The target is a MaoC-like domain-containing protein from Vibrio ishigakensis, and the sequence used here may be just one domain of it. The site combines a largely hydrophobic helical surface, a neighbouring strand and the loops around them.

Target sequence: MFLTPYFVQENNQFHFTRAQASNFAKGIAGDFNPIHDEDNSRFCVPGDLLFAVMLQQEGISRSMEFTFSGMVTEGTELHINHESEENKAVVDENDKVYLACTVRAKTVRMPSLSKK

The binder is a nanobody of 121 residues, starting from: QVQLVESGGGSVQAGGSLRLSCAASGVTSGILLMGWFRQAPGKQREFVAAILVKLGATYYADSVKGRFTITRDNAKNTMYLQMDSLKPEDTAVYYCNARRRSSGGKIKPYWGQGTQVTVSS

Predicted starting complex, target first:
């Protein structure tokens, strides 16, 4: 699992530590924005990391459209809410949406994914 | 805003190889995922392969695993699909796809014009 070093998963929930998110931003994404520094009072998790985790769990189809709608901080417990076959979202325990995915149900089946 | 141009399509006999290229231009910062889809006559467009641009993780449809390899150019903005051990059922128009984060939080898809791959027996 290429993403295992960059998030913590327990059952159907996941979260990020500051170290994990910062290491991804700097070491993988080349994103040196100070808001991803471990000691920043306004720390947030890179959107690229959240997107990658959602893709790993949900797979890829031609019909997927994604929208970011919130900034994830360290320790926020997240899960994927499947409101329908067409609508999936990364949400916290209060149902706040951080990343939404819309999939057109009528056109594409999700293929099996091979990860390196 | 993002332009994708495929090249490298053509005709080969079964068992042959082709290498597709996809050059991205325009506003390419924020591309998160690039990939290939294909559409055979009378069928729906289907997933072939994808690569997470930053992480380098790759994904393949079961039908192409072990035969196709997706890579990204060191200079960025160009993606390749190496297609080996081609079969007649690989005959299709191959489309490059990119998904780019825009302002306002949306991740928008972009598509190329397609390149024809024909595999004869």
């Amino acid at each position: 699992m290429f993403l295992t070093p960059y998030f913590v998963q327990e059952n159907n929930q996941f979260h990020f530590t500051r170290a994990q998110a910062s290491n991804f931003a700097k070491g993988i994404a080349g994103d040196f924005n100070p808001i991803h520094d471990e000691d920043n009072s306004r720390f947030c998790v890179p959107g690229d990391l959240l997107f990658a985790v959602m893709l790993q769990q949900e797979g890829i189809s031609r019909s997927m459209e994604f929208t970011f709608s919130g900034m994830v901080t360290e320790g926020t417990e997240l899960h994927i809410n499947h409101e329908s076959e067409e609508n999936k979202a990364v949400v916290d325990e209060n149902d706040k949406v951080y990343l939404a995915c819309t999939v057109r149900a009528k056109t594409v089946r999700m293929p099996s994914l091979s990860k390196k | 805003q993002v332009q994708l141009v495929e090249s490298g399509g053509g005709s080969v006999q079964a068992g042959g190889s082709l290498r597709l290229s996809c050059a991205a231009s325009g506003v390419t910062s924020g591309i998160l995922l690039m990939g290939w889809f294909r559409q055979a006559p009378g069928k729906q467009r289907e997933f072939v392969a994808a690569i997470l641009v930053k992480l380098g993780a790759t994904y393949y449809a079961d039908s192409v695993k072990g035969r196709f390899t997706i890579t990204r150019d060191n200079a960025k903005n160009t993606m390749y699909l190496q297609m080996d051990s081609l079969k007649p059922e690989d005959t299709a128009v191959y489309y490059c796809n990119a998904r780019r984060r825009s302002s306002g939080g949306k991740i928008k898809p972009y598509w190329g014009q397609g390149t024809q791959v024909t595999v004869s027996s």

Numbering runs sequentially along each chain and follows no antibody scheme. Structures and outcomes alike are computed, so every statement about binding is a prediction, not a measurement. Each round applies substitutions to the baseline, the best design so far, and is judged against it.

## Round 1: positions 33 and 99

Introducing L to I at position 33 and R to P at position 99 sharply decreases predicted affinity. In the baseline, L33 in CDR1 rests on target F51 and L55, while R99 in CDR3 hydrogen-bonds to the backbone of target S61, R62 and M64. Proline cannot donate those bonds and may distort the loop, but the variant has no reliable modelled placement, so the cause is uncertain. Neither substitution is kept.

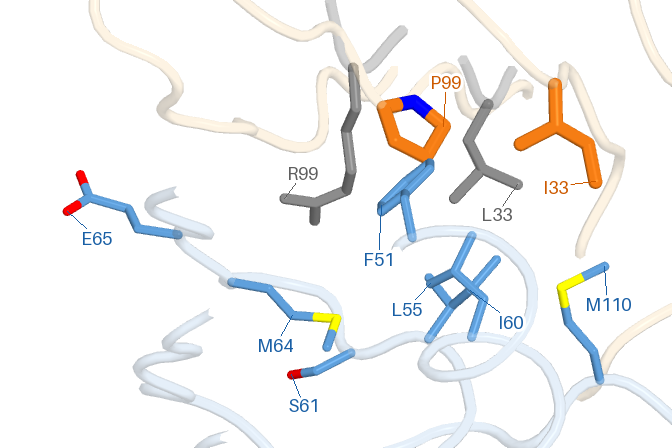
R to P at position 99 and L to I at position 33 near target F51, L55, S61 and M64, with old side chains gray, new ones orange and target residues blue. Throughout, dashed lines are the polar contacts of just the one model drawn; the discussion ignores those that don't recur across predictions.

## Round 2: position 105

With G to L at position 105, the binder is predicted to bind about as before. This CDR3 residue keeps its backbone hydrogen bond with target F68, and leucine adds side-chain contact with the same residue. The extra contact appears to be worth little, and the baseline stays.

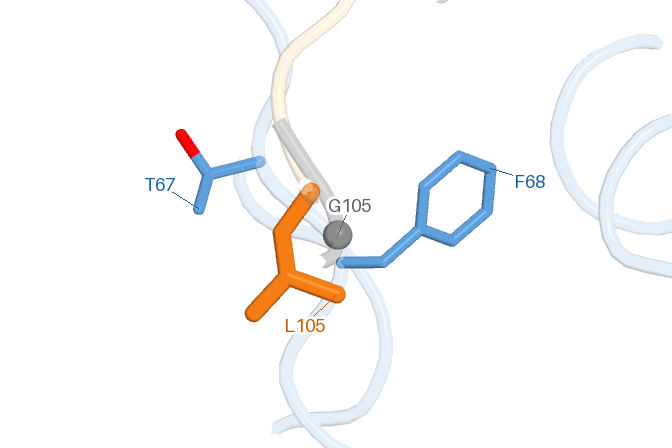
G to L at position 105, beside target T67 and F68.

## Round 3: positions 101 and 107

Pairing R to E at position 101 with I to V at position 107 is worth a look, because it hardly moves predicted binding. Binder residue 101 touches target F68 with either charge. The smaller V107 loses target F51 but retains contact with F66 and F68 and the backbone bond to F66. Binder L32 now reaches F68, perhaps compensating. The pair is set aside.

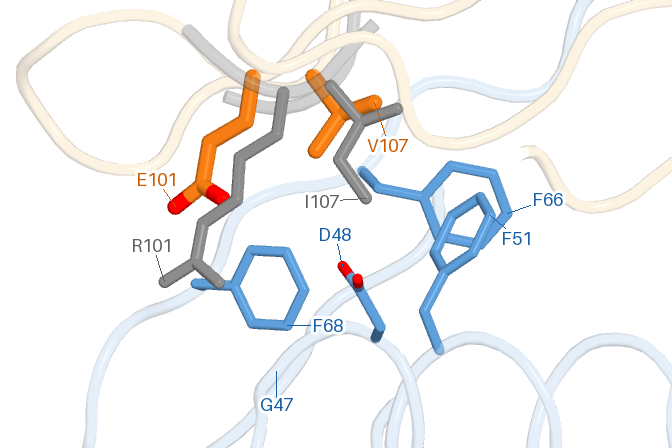
I to V at position 107 and R to E at position 101, with target D48, F51, F66 and F68.

## Round 4: positions 54, 99, 106 and 107

The outcome of K to A at position 54, R to I at 99, K to D at 106 and I to L at 107 is a large predicted loss. The original residues touch target A29, the S61 to M64 stretch, T67 and a phenylalanine cluster, respectively. Removing the hydrogen bonds of binder R99 may contribute, but no trustworthy complex emerges to separate the effects. The baseline stands.

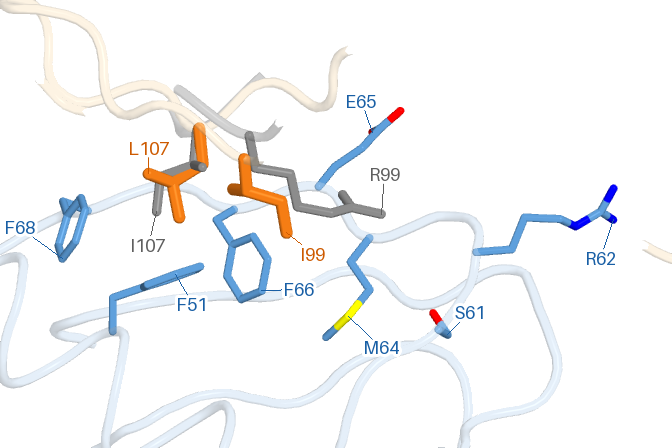
I to L at position 107 and R to I at position 99, with target F51, M64, F66 and F68.

## Round 5: positions 99, 105, 106 and 109

Next come R to M at position 99, G to E at 105, K to Y at 106 and P to Q at 109: predicted binding improves. M99 gives up arginine's hydrogen bonds and lies against target F51. Where proline only grazed target E65, Q109 bonds to the backbone of S61, S63 and M64. Binder E105 adds contact with target F68, while Y106 only brushes the strand.

A plausible reading is a division of labour, with glutamine satisfying the polar backbone and methionine covering an aromatic ring, although no substitution is tested alone. All four enter the new baseline.

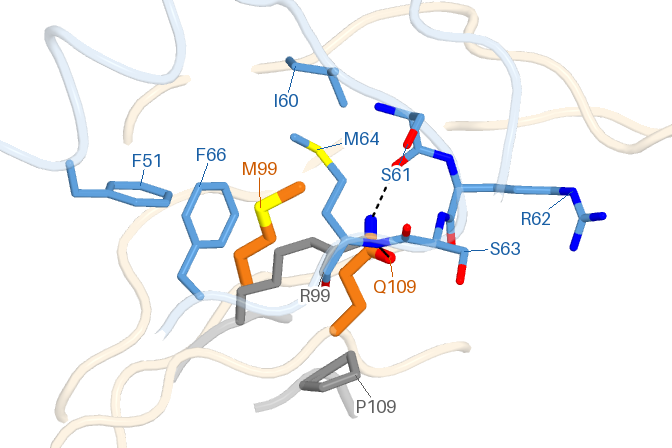
R to M at position 99 and P to Q at position 109, with target F51 and S61 through M64.

## Round 6: positions 52, 99, 101 and 105

Introducing L to Y at position 52, M to N at 99, R to H at 101 and E to R at 105 decreases predicted affinity. In CDR2, the loosely engaged L52 becomes a tyrosine touching target F24 and I28, while H101 trades target F68 for a hydrogen bond to D48. The binder shifts, however, and its framework residues F37 and F47 lose contacts with target S61, R62 and V108. Those losses may outweigh the gains, and the set is dropped.

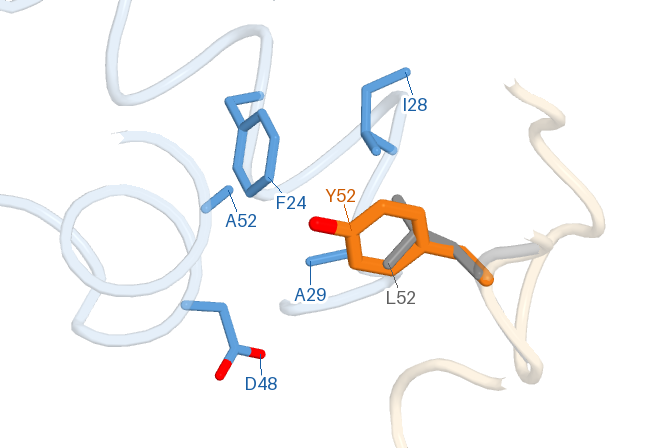
L to Y at position 52 near target F24 and I28, with the old binder superimposed on the new pose.

## Round 7: positions 57 and 107

With A to M at position 57 and I to L at position 107, the binder is expected to bind far less readily. Residue 57 leaves target F2 for M1 and L3, while L107 keeps the same partners as isoleucine. Binder L32, F37 and K54 lose contacts as Y59 and M99 gain others. These exchanges do not clearly explain so large a drop. The baseline is unchanged.

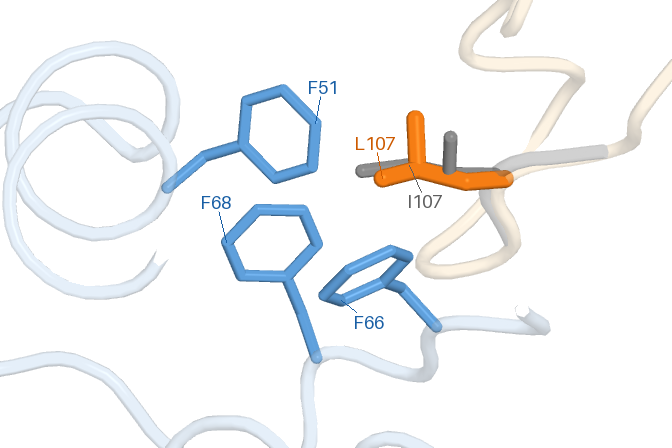
I to L at position 107, among target F51, F66 and F68.

## Round 8: positions 32, 33, 52 and 59

Combining L to F at position 32, L to G at 33, L to F at 52 and Y to W at 59 deserves a look, because it impairs predicted binding. G33 loses target L55, F52 meets target I28 and A29, and W59 moves from target M110 and L113 to F2 and I28. The binder shifts again, losing framework contacts and bringing its R45 near target R62, where like charges probably repel. Nothing is carried forward.

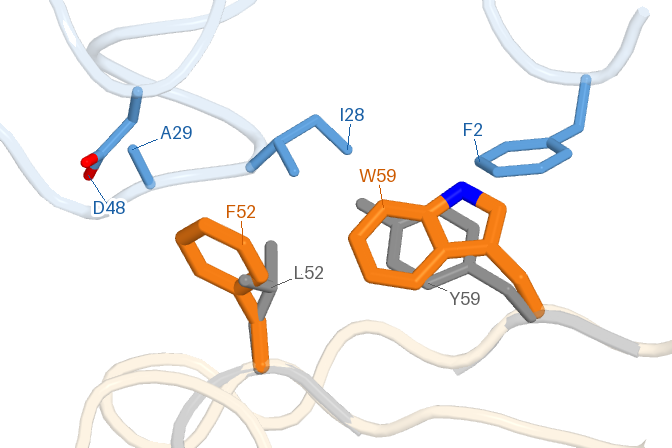
Y to W at position 59 and L to F at position 52 near target F2, I28 and A29, with the old binder superimposed on the new pose.

## Round 9: positions 54 and 99

The result of K to R at position 54 and M to Y at position 99 is a loss in modelled binding. R54 gains a salt bridge with target D48 but leaves I28. Y99 abandons target F51 for M64 and F66, and binder Q109 switches a hydrogen bond from target S61 to R62. Tyrosine may crowd the region that glutamine already serves. Both substitutions are discarded.

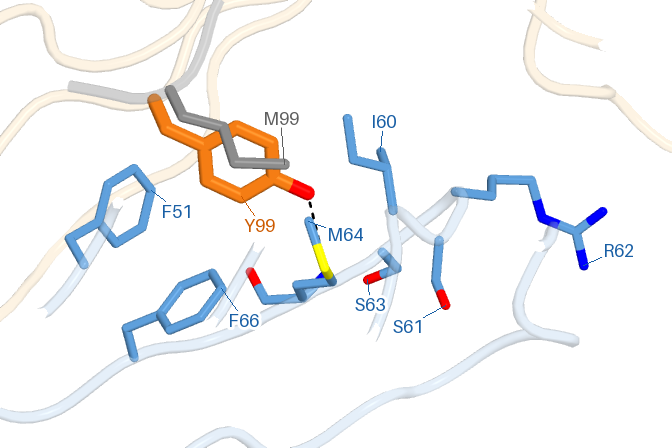
M to Y at position 99, with target F51, M64 and F66.

## Round 10: positions 32, 55, 101 and 105

Here the substitutions are L to F at position 32, L to N at 55, R to K at 101 and E to S at 105: predicted binding worsens greatly. In the baseline, binder L55 nestles among target F2, L3 and I28, a nonpolar patch likely to suit asparagine poorly. The variant cannot be placed with confidence, so that explanation is tentative. The baseline holds.

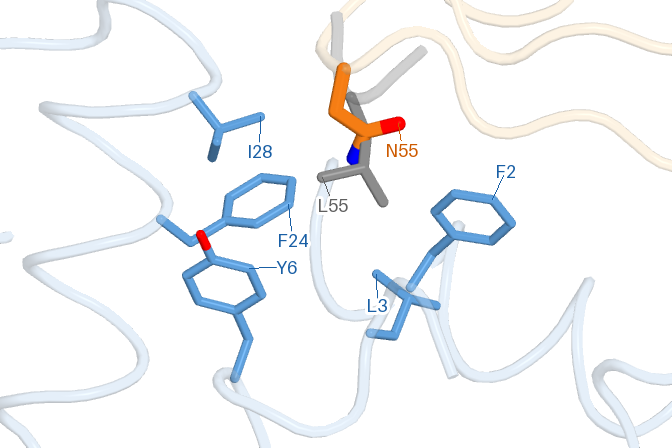
L to N at position 55 near target F2, L3 and I28, with the variant superimposed on the earlier pose.

## Round 11: position 32

Introducing L to H at position 32 decreases predicted affinity. Leucine touches target D48 and F51, whereas histidine keeps F51 and hydrogen-bonds to D48. A polar group must shed water to enter an interface, and the new bond may not repay that cost. Leucine stays.

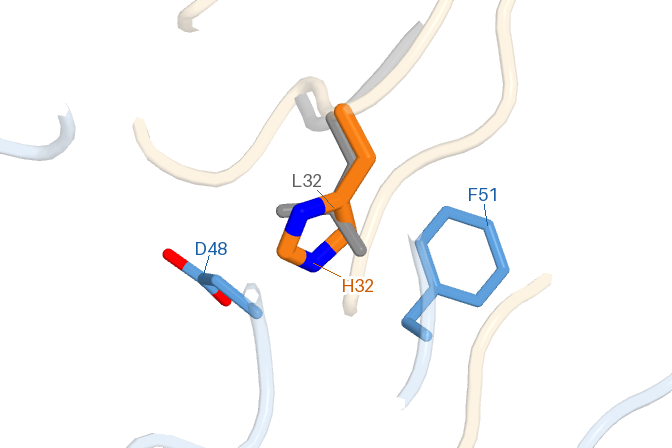
L to H at position 32, beside target D48 and F51.

## Round 12: positions 33 and 109

With L to I at position 33 and Q to Y at position 109, the binder is predicted to bind much less readily. I33 adds target F51 and I60 to its contacts, but binder M99 loses F51 and binder F37 loses I60. Y109 still bonds to the backbone of target S61 and M64, though no longer to S63. Glutamine's compact amide may fit better here, but either substitution could be responsible, and neither is retained.

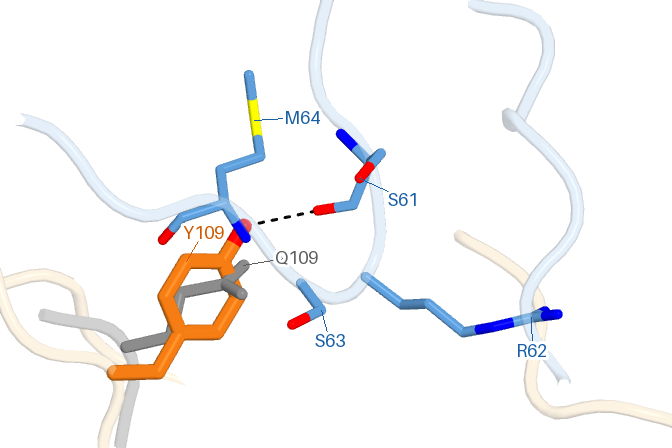
Q to Y at position 109, against target S61 through M64.

## Round 13: position 106

Y to K at position 106 is worth a look, because it improves predicted binding. Tyrosine only skims target F66 and T67, whereas the restored lysine forms a salt bridge with target E65, the likely source of the gain. This suggests that round 5 succeeded despite its tyrosine. K106 joins the baseline.

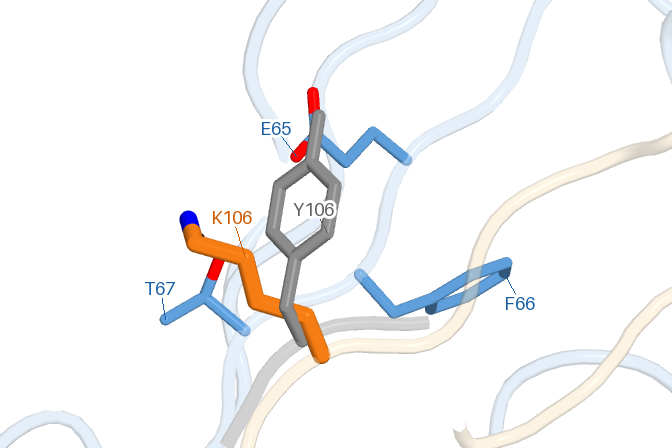
Y to K at position 106, with target E65, F66 and T67.

## Round 14: positions 100 and 105

The outcome of R to Y at position 100 and E to Q at position 105 is a predicted improvement. Residue 100 makes no lasting target contact in either form, and residue 105 keeps its backbone bond with target F68. Binder M99 gains contact with target L55, hinting at a subtle change in CDR3 shape, but the direct contacts do not explain the result. Both substitutions pass into the baseline.

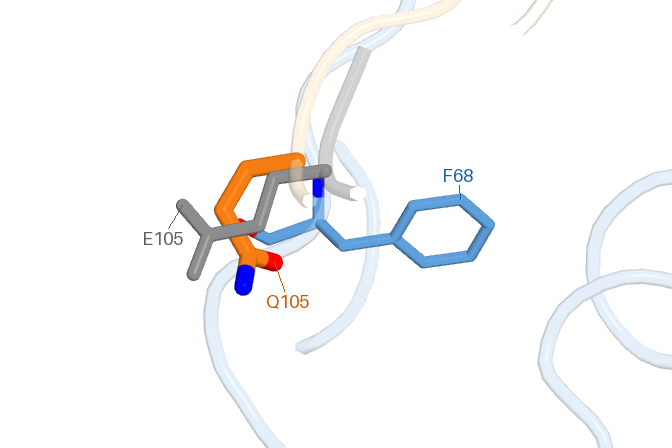
E to Q at position 105, beside target F68.

## Round 15: positions 32, 59, 105 and 108

This round takes L to W at position 32, Y to W at 59, Q to I at 105 and K to R at 108: modelled binding worsens. W32 spreads from target F51 onto G47, D48 and F68, I105 adds contact with target T67 and F68, and R108 forms a salt bridge with target E65. However, W59 lacks tyrosine's hydrogen bond to target Q56, and binder R101 loses its salt bridge with D48. The added bulk may displace more useful interactions, and the baseline remains.

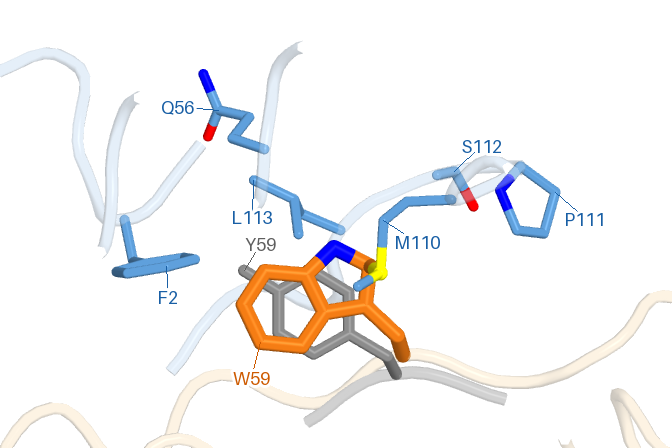
Y to W at position 59, with target Q56, M110 and L113.

## Round 16: position 106

Introducing K to Y at position 106 decreases predicted affinity. Lysine's salt bridge with target E65 and hydrogen bond to T67 give way to simple contact with T67. This agrees with round 13 in a slightly different background, and lysine stays.

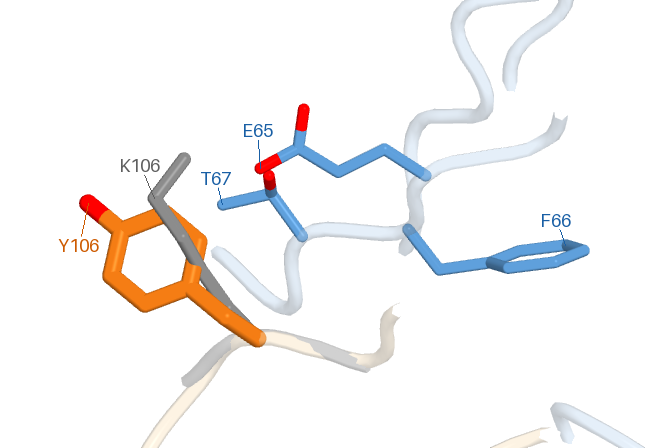
K to Y at position 106, with target E65, F66 and T67.

## What the predictions favor

The best design is the baseline from round 14: QVQLVESGGGSVQAGGSLRLSCAASGVTSGILLMGWFRQAPGKQREFVAAILVKLGATYYADSVKGRFTITRDNAKNTMYLQMDSLKPEDTAVYYCNAMYRSSGQKIKQYWGQGTQVTVSS

It differs from the start by R to M at position 99, R to Y at 100, G to Q at 105 and P to Q at 109. Its predicted binding is far better, and its modelled interface is moderately confident.

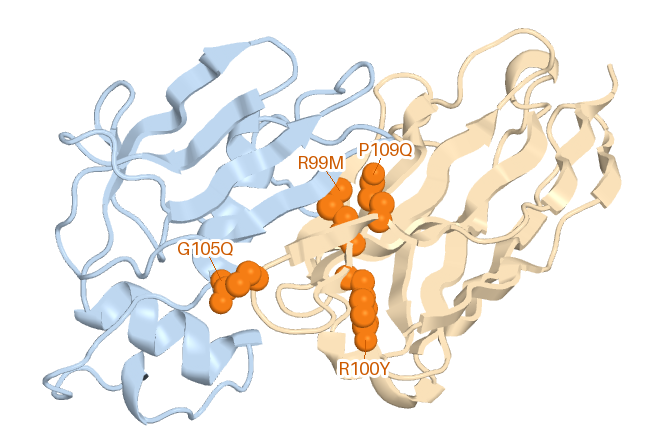
The whole final complex, with the target pale blue, the binder pale orange and side chains that differ from the start as orange spheres.

The predictions favor a CDR3 that runs along the target's strand, with binder positions 105 and 107 pairing backbone to backbone with target F68 and F66. Position 105 accepts varied side chains. Position 107 suits isoleucine or perhaps valine, while leucine appears there only in much poorer combinations. Lysine at 106, facing target E65, is the best-supported choice, having beaten tyrosine in both directions. M99 on target F51 and L55 and Q109 on the backbone around S63 are favored together, with their separate contributions unresolved.

Elsewhere, the favored binder keeps leucines at 32 and 55 against hydrophobic surfaces, Y59 bonded to target Q56, and positive K54 and R101 beside target D48. Its framework residues F37, F47 and W111 rest on the target's loops. The predictions argue against histidine at 32 and, less directly, against a polar residue at 55 or larger aromatics at 32, 52, 59, 99 and 109. New contacts seem to help little when they come at the cost of those already seating the binder.